User: Here are the sequences, each numbered sequentially rather than by an antibody scheme.

Target, an Enterobacterales DUF4158 domain-containing protein: MPVNFLSEDQKASYGNYHGELTKETLARYFHLDDFDRMNISEKRGDHNRLGYAVLLCTVRYLGRFPDLATSIPIVVIDFLAEQLHIENGSELVNLYNSGKQRRQHIVEITKIYGYTEFTDSRVVCSSIGI

Starting nanobody: QVQLVESGGGLVQAGGTLKLSCAASGSISSLNGMAWYRQAPGKQRELVASINGADTTGYADSVKGRFTISKDNAENTLYLRMNSLKPEDTAVYYCKARRLRFYTSYHYWGQGTQVTVSS

Backbone model:
């Protein structure tokens, strides 16, 4: 991920949620497009669907996947859950984090979207025909 | 700049088979996903099938088991093979491509090809 033009506050919060997320930020980074929603719909159970969406949008926003210590803001969970028509989002994220699908989903997102597993998250979007 | 050109539509009887093609050209090396949509008269455009950068496919429930999405990387062409066609499959079929630049999605559409399934 390019980090050019980040403010010192943004650099200090890189890799973690920090401060309040504006509606503009939510719409820019946490909107699920039709390809995202189709891929998410193939997951079994709402906890897997919401958990997958949290992983995907977190790496888009922070440049890294969340770990179990990463506190996901309730506004993020609610924004994604609304798009997926899921209730009880915080409970489902907790259930997801206690399950066994998280690692597989990180690998899948990396392959589908081209995000890297390196600490320096370079966005290398995979293409049709790589 | 990405151009998508659909072909292969036409009139077919129920139970029949049809294969749609979508030829992609322009700056296509960084496309991260392609899909087929359809729009029947009086209905909203709906996603039918998709393929992403890891060749993972997805299908709408209404077409699962009957339609197959595939691609030919050498010809830069996306396909939709439609088997066991029903009159409800009658629609204009559109090719769509996605380009990802980090968190930003860019979407490109073809002009569509008509599929008509007679009873």
């Amino acid at each position: 991920m390019p980090v050019n033009f980040l403010s010192e506050d943004q650099k200090a919060s890189y890799g973690n949620y920090h401060g309040e997320l504006t509606k503009e930020t939510l719409a820019r980074y946490f909107h699920l497009d039709d390809f995202d929603r189709m891929n998410i719909s193939e997951k079994r159970g709402d906890h897997n669907r919401l958990g997958y969406a949290v992983l995907l949008c977190t790496v888009r926003y922070l440049g890294r996947f969340p770990d179990l210590a990463t506190s996901i803001p309730i506004v993020v969970i609610d924004f994604l859950a609304e798009q997926l028509h899921i209730e009880n989002g915080s409970e489902l994220v907790n259930l997801y984090n206690s399950g066994k699908q998280r690692r597989q989903h990180i690998v899948e997102i990396t392959k589908i979207y081209g995000y890297t597993e390196f600490t320096d998250s370079r966005v290398v979007c995979s293409s049709i025909g790589i | 700049q990405v151009q998508l050109v659909e072909s292969g539509g036409g009139l077919v009887q129920a139970g029949g088979t049809l294969k749609l093609s979508c030829a992609a050209s322009g700056s296509i090396s960084s496309l991260n996903g392609m899909a087929w949509y359809r729009q029947a008269p009086g209905k909203q455009r709906e996603l039918v099938a998709s393929i992403n950068g890891a060749d993972t496919t997805g299908y709408a429930d209404s077409v699962k088991g009957r339609f197959t999405i595939s691609k030919d990387n050498a010809e830069n062409t996306l396909y939709l093979r439609m088997n066991s066609l029903k009159p409800e499959d009658t629609a204009v079929y559109y090719c769509k491509a996605r380009r990802l630049r980090f968190y930003t999605s860019y979407h490109y559409w073809g002009q569509g090809t008509q599929v008509t399934v007679s009873s």

Where does the nanobody sit?

Advisor: On a mostly helical surface, where the target's Phe35 lies beside acidic Asp33, Asp34 and Asp36, with Met38, Ile112 and Tyr113 offering further packing. All structures and mutation effects here are inferred by computation, not measured. Each mutant is compared with the reference, the best design so far.

User: What do A54I and S105G do?

Advisor: The mutant scores far below the reference and has no reliable pose. Binder Ala54 in CDR2 originally touches target Lys111 and Ile112, while Ser105 in CDR3 hydrogen-bonds to target Asp33. Isoleucine adds bulk and glycine adds flexibility; either could be responsible.

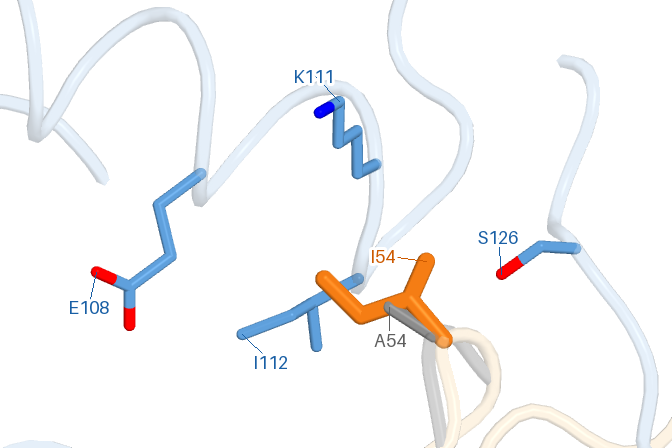
A54I overlaid on the reference pose near target Lys111 and Ile112, with the old side chain gray, the new orange and target residues blue. Dashes in these pictures mark polar contacts in a single prediction; the discussion ignores those that don't recur across predictions.

User: And T104S with Y106W?

Advisor: They are predicted to be very harmful. Neither CDR3 position holds a steady target contact before or after, yet the pose shifts. Binder Lys96 leaves target Phe35 and Ser105 loses target Asp33, while contacts appear at target Gly129 and Ile130. Perhaps these positions shape the loop.

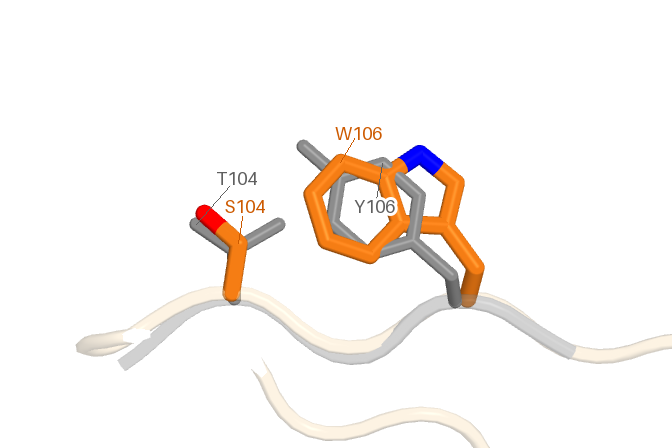
T104S and Y106W, with no target residue close enough to draw.

User: What about N32S?

Advisor: It scores far lower. In CDR1, Asn32 hydrogen-bonds to the backbone of target Ile112; with serine, no dependable pose emerges. Asparagine's particular size and polarity may suit this spot.

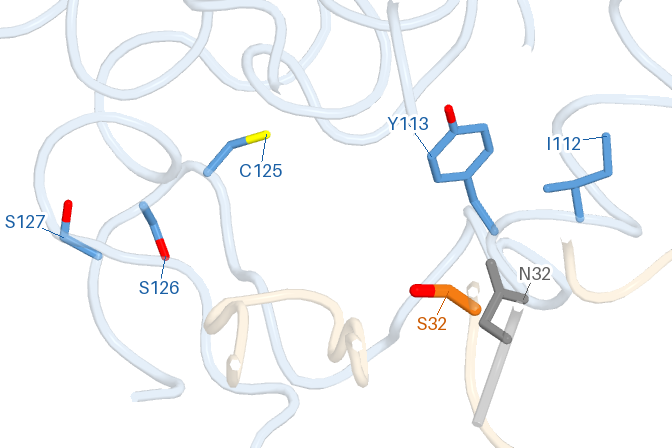
N32S near target Ile112 and Tyr113.

User: How do S105T and H107P fare?

Advisor: The pair is predicted to be strongly harmful, leaving the pose uncertain. In the reference CDR3, Ser105 bonds to target Asp33 and His107 rests against target Asp33 and Phe35. Proline could distort the loop, though threonine's branching may also matter.

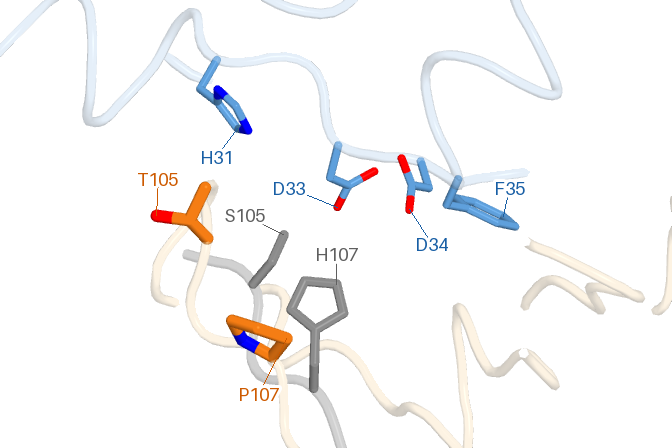
S105T and H107P near target Asp33, Asp34 and Phe35.

User: What does F102G do?

Advisor: It is predicted to be helpful and becomes the reference. CDR3's Phe102 packs against target Val123 and makes a backbone hydrogen bond to target Tyr115. Glycine only grazes target Tyr115 and Ser127, and the pose shifts. Lost contacts don't explain the gain, but a more flexible loop may settle better.

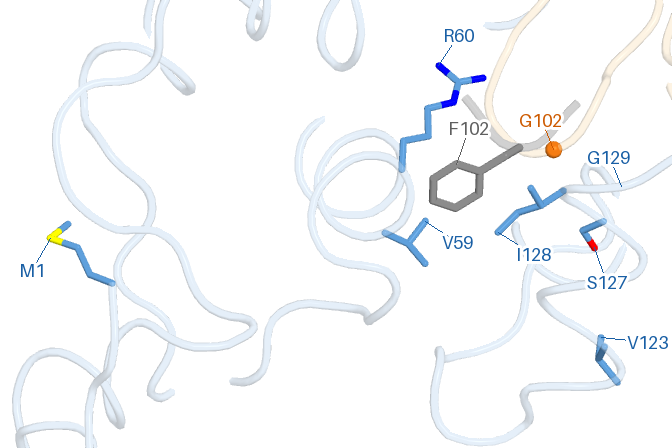
F102G near target Val123 and Ser127.

User: And Y59F with H107Y?

Advisor: This mutant scores above the reference, so both mutations carry forward. In CDR2, Tyr59 has no steady contact, whereas Phe59 brushes target Met38. Binder Tyr107 keeps histidine's hydrogen bond and packing with target Asp33, but not its contact with Phe35. Binder Ser50 and Tyr103 gain packing on target Phe35 and Val59 respectively, while Lys96 loses its salt bridge to target Asp34. Neither mutation can be credited alone.

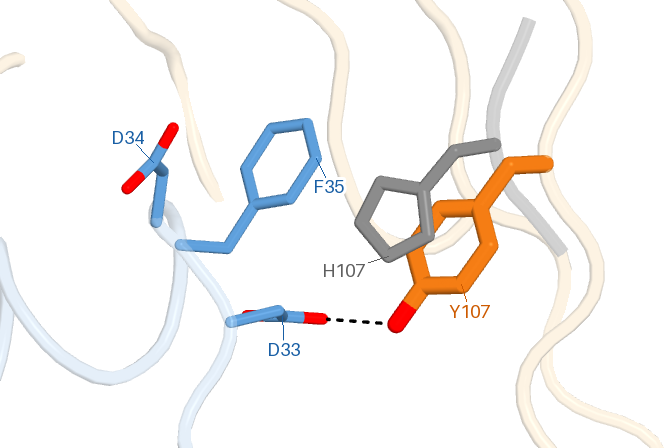
H107Y beside target Asp33, Asp34 and Phe35.

User: What happens with N32I and G53L?

Advisor: The mutant falls far below the reference, without a trustworthy pose. Isoleucine lacks the amide of binder Asn32, which bonds to target Ile112's backbone. Leucine may also crowd CDR2, where Gly53 just reaches that same target residue.

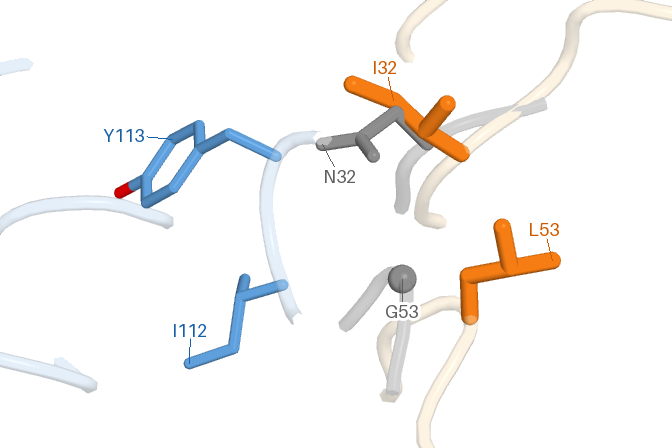
N32I and G53L overlaid on the reference pose near target Ile112 and Tyr113.

User: How about R98Y and R101L?

Advisor: They are predicted to be severely harmful, and the pose is unresolved. CDR3's Arg98 forms salt bridges with target Asp33 and Asp36 and lies against Phe35, despite the like charge of target Arg60 nearby. Binder Arg101 has no steady contact. Losing the bridges is the likelier cause, though both mutations remove positive charge.

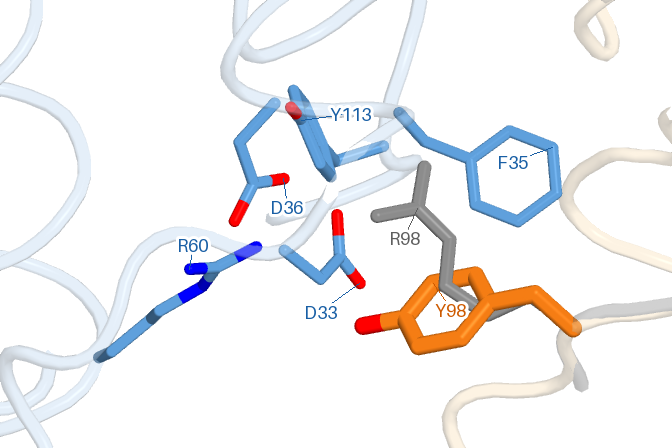
R98Y overlaid on the reference pose near target Asp33, Phe35, Asp36 and Arg60.

User: And G33L with F59M?

Advisor: That combination scores far lower, with no convincing placement. Binder Gly33 in CDR1 lightly touches target Phe35, and binder Phe59 skims target Met38. Leucine may not fit where glycine does, but methionine's share is unknown.

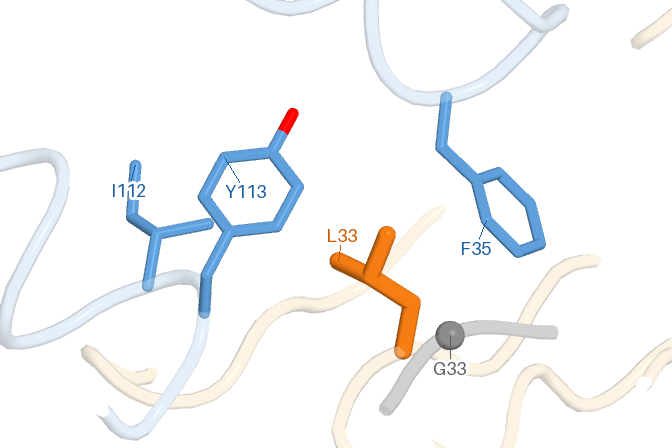
G33L near target Phe35, Ile112 and Tyr113.

User: What do N32R and G102T give?

Advisor: A mutant far below the reference, with an uncertain pose. Long, charged arginine replaces binder Asn32 at target Ile112's backbone, and threonine may stiffen CDR3 where Gly102 grazes target Tyr115. Either could disturb the fit.

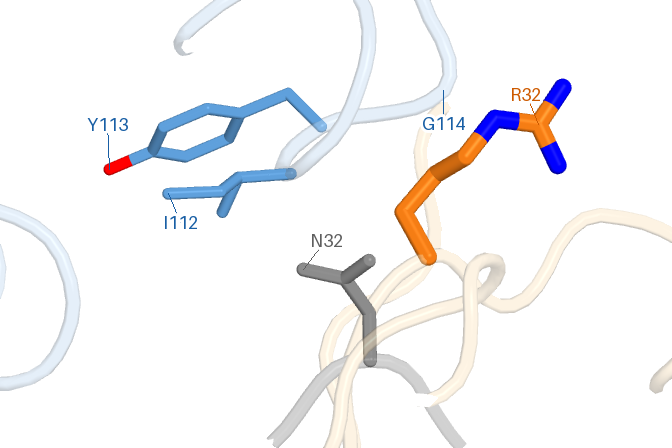
N32R near target Ile112, Tyr113 and Gly114.

User: What about N52L?

Advisor: N52L is predicted to be helpful and joins the reference. CDR2's Asn52 hydrogen-bonds to target Asn39 and touches Ile112. Leucine gives up that bond but packs against both residues and target Phe35, suggesting that this patch favors a hydrophobic side chain. Binder Ser50 and Ala54 lose packing, while Thr56 reaches target Ile112, Tyr107 meets target Phe35, and framework Lys64 forms a salt bridge with target Glu42.

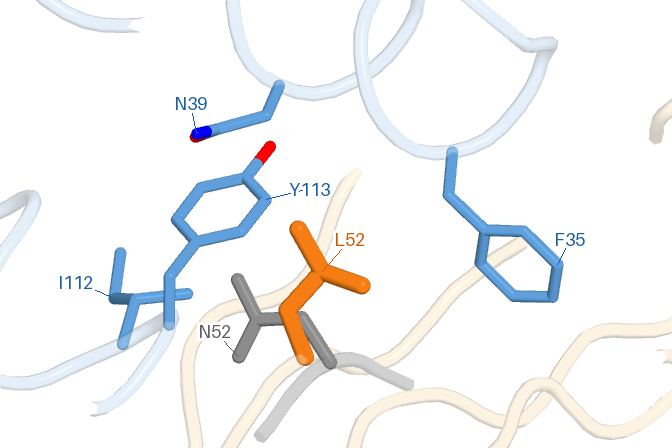
N52L among target Phe35, Asn39 and Ile112.

User: And N32L?

Advisor: It scores far below the reference. Binder Leu32 loses asparagine's hydrogen bond to target Ile112 and makes only glancing contact with Ile112 and Tyr113. Binder Leu100 also comes off target Tyr113. Leucine is close to asparagine in size, so size alone seems insufficient.

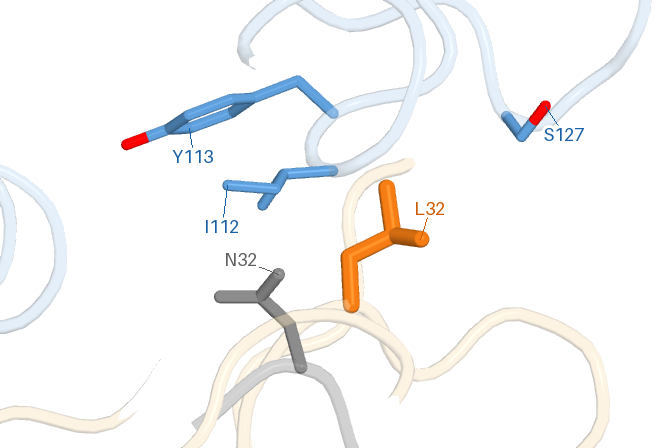
N32L near target Ile112, Tyr113 and Ser127.

User: How do S50G and S105D turn out?

Advisor: They are predicted to be very harmful. CDR2's Ser50 brushes target Phe35 and Met38; glycine keeps only Met38. Binder Ser105 now just grazes target Asp33, and aspartate there brings like charges together, a plausible penalty. Binder Leu52 gains target Met38, but Asn32, Leu47 and Leu100 lose contacts with target Ile112, Asp34 and Tyr113 respectively.

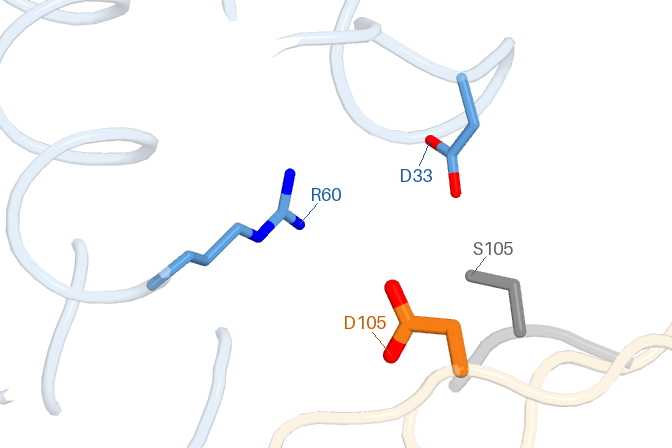
S105D near target Asp33 and Arg60.

User: And A35W with S105N?

Advisor: The mutant scores far lower and has no reliable pose. Binder Ala35 in CDR1 sits against target Phe35, probably leaving little room for tryptophan. Asparagine also enlarges binder position 105 beside target Asp33, so the cause isn't isolated.

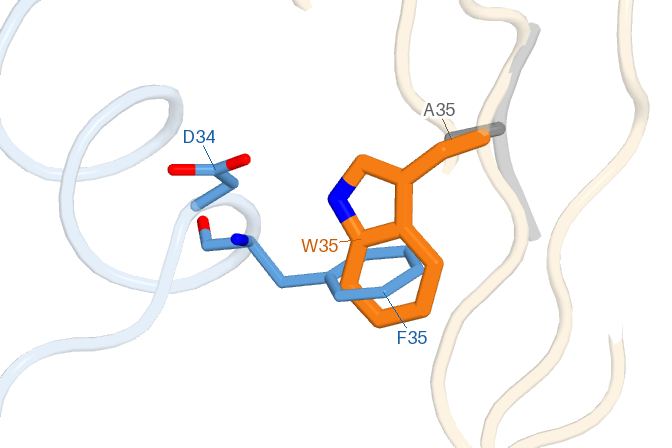
A35W overlaid on the reference pose near target Asp34 and Phe35.

User: What do L100Q and S105A do?

Advisor: Together they score above the reference and are kept. In CDR3, Gln100 retains leucine's packing on target Tyr113 and adds target Arg60, a neighbor that may suit its polar tip. Ala105 gives up serine's faint contact with target Asp33. Binder Arg98 gains a hydrogen bond and packing with target Tyr113. Binder Asn32 also packs there but loses its bond to target Ile112, so that bond appears dispensable. The two mutations' contributions can't be separated.

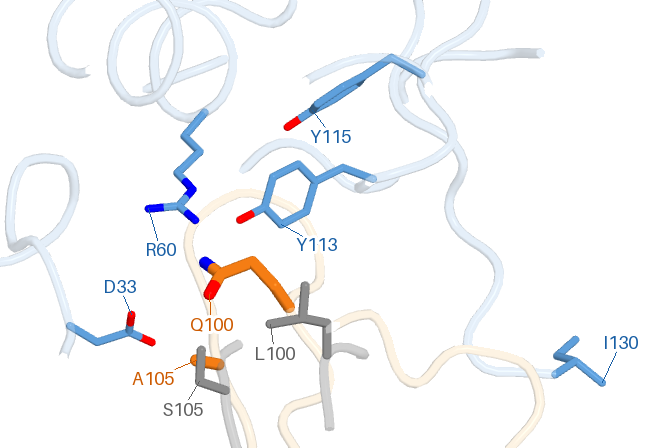
L100Q and S105A near target Asp33, Arg60 and Tyr113.

User: What about N32H with F59Y?

Advisor: The pair is predicted to be strongly harmful. Binder His32 keeps asparagine's packing on target Ile112 and Tyr113 and even restores the bond to Ile112's backbone. However, binder Phe59's backbone hydrogen bond to target Glu42 disappears, with Tyr59 only brushing Glu42 and Met38. Binder Arg98 loses target Tyr113, and Gln100 loses target Arg60. These losses may outweigh the restored bond.

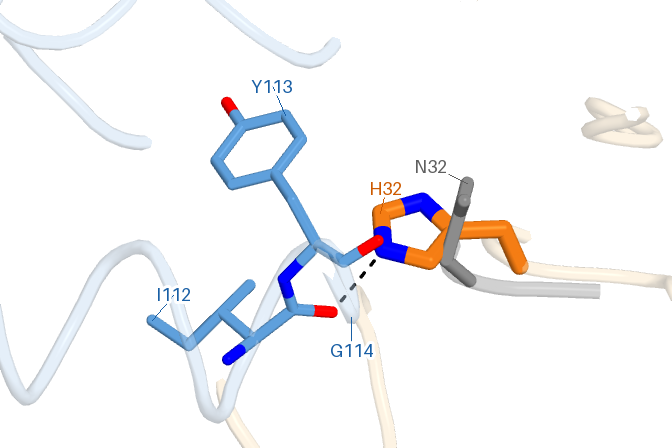
N32H near target Ile112, Tyr113 and Gly114.

User: Which design is best overall?

Advisor: The one carrying N52L, Y59F, L100Q, F102G, S105A and H107Y. It scores far above the start, with a confidently predicted interface.

Final nanobody: QVQLVESGGGLVQAGGTLKLSCAASGSISSLNGMAWYRQAPGKQRELVASILGADTTGFADSVKGRFTISKDNAENTLYLRMNSLKPEDTAVYYCKARRQRGYTAYYYWGQGTQVTVSS

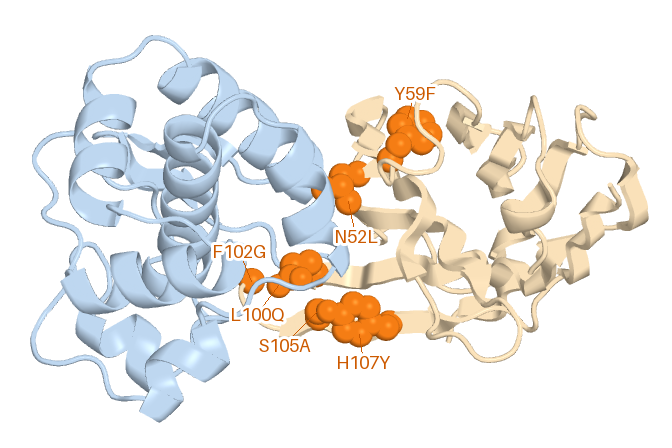
The final complex, with the target pale blue, the binder pale orange and mutated side chains as orange spheres.

User: What does this target want from a binder?

Advisor: The predictions favor surrounding target Phe35 with a small Ala35, a hydrophobic Leu52 that also reaches target Ile112, and Lys96, Arg98 and Tyr107. The target's acidic residues suit positive charges and hydrogen-bond donors: binder Arg98 pairs with Asp33 and Asp36, Tyr107 with Asp33, Tyr37 with Asp34, and Lys64 with Glu42, which Phe59's backbone also bonds.

They also favor binder Asn32 and Gln100 against target Tyr113, and glycine at binder position 102. Binder Tyr103 covers target Arg28 and Tyr29, and Leu47 covers target Asp34 and Met38.

The clearest thing to avoid is replacing Asn32, as every such mutant scores far lower. More tentatively, since the evidence comes from paired mutations, the predictions disfavor losing Arg98, adding bulk at binder positions 33, 35, 53 or 54, proline at 107, and negative charge beside target Asp33.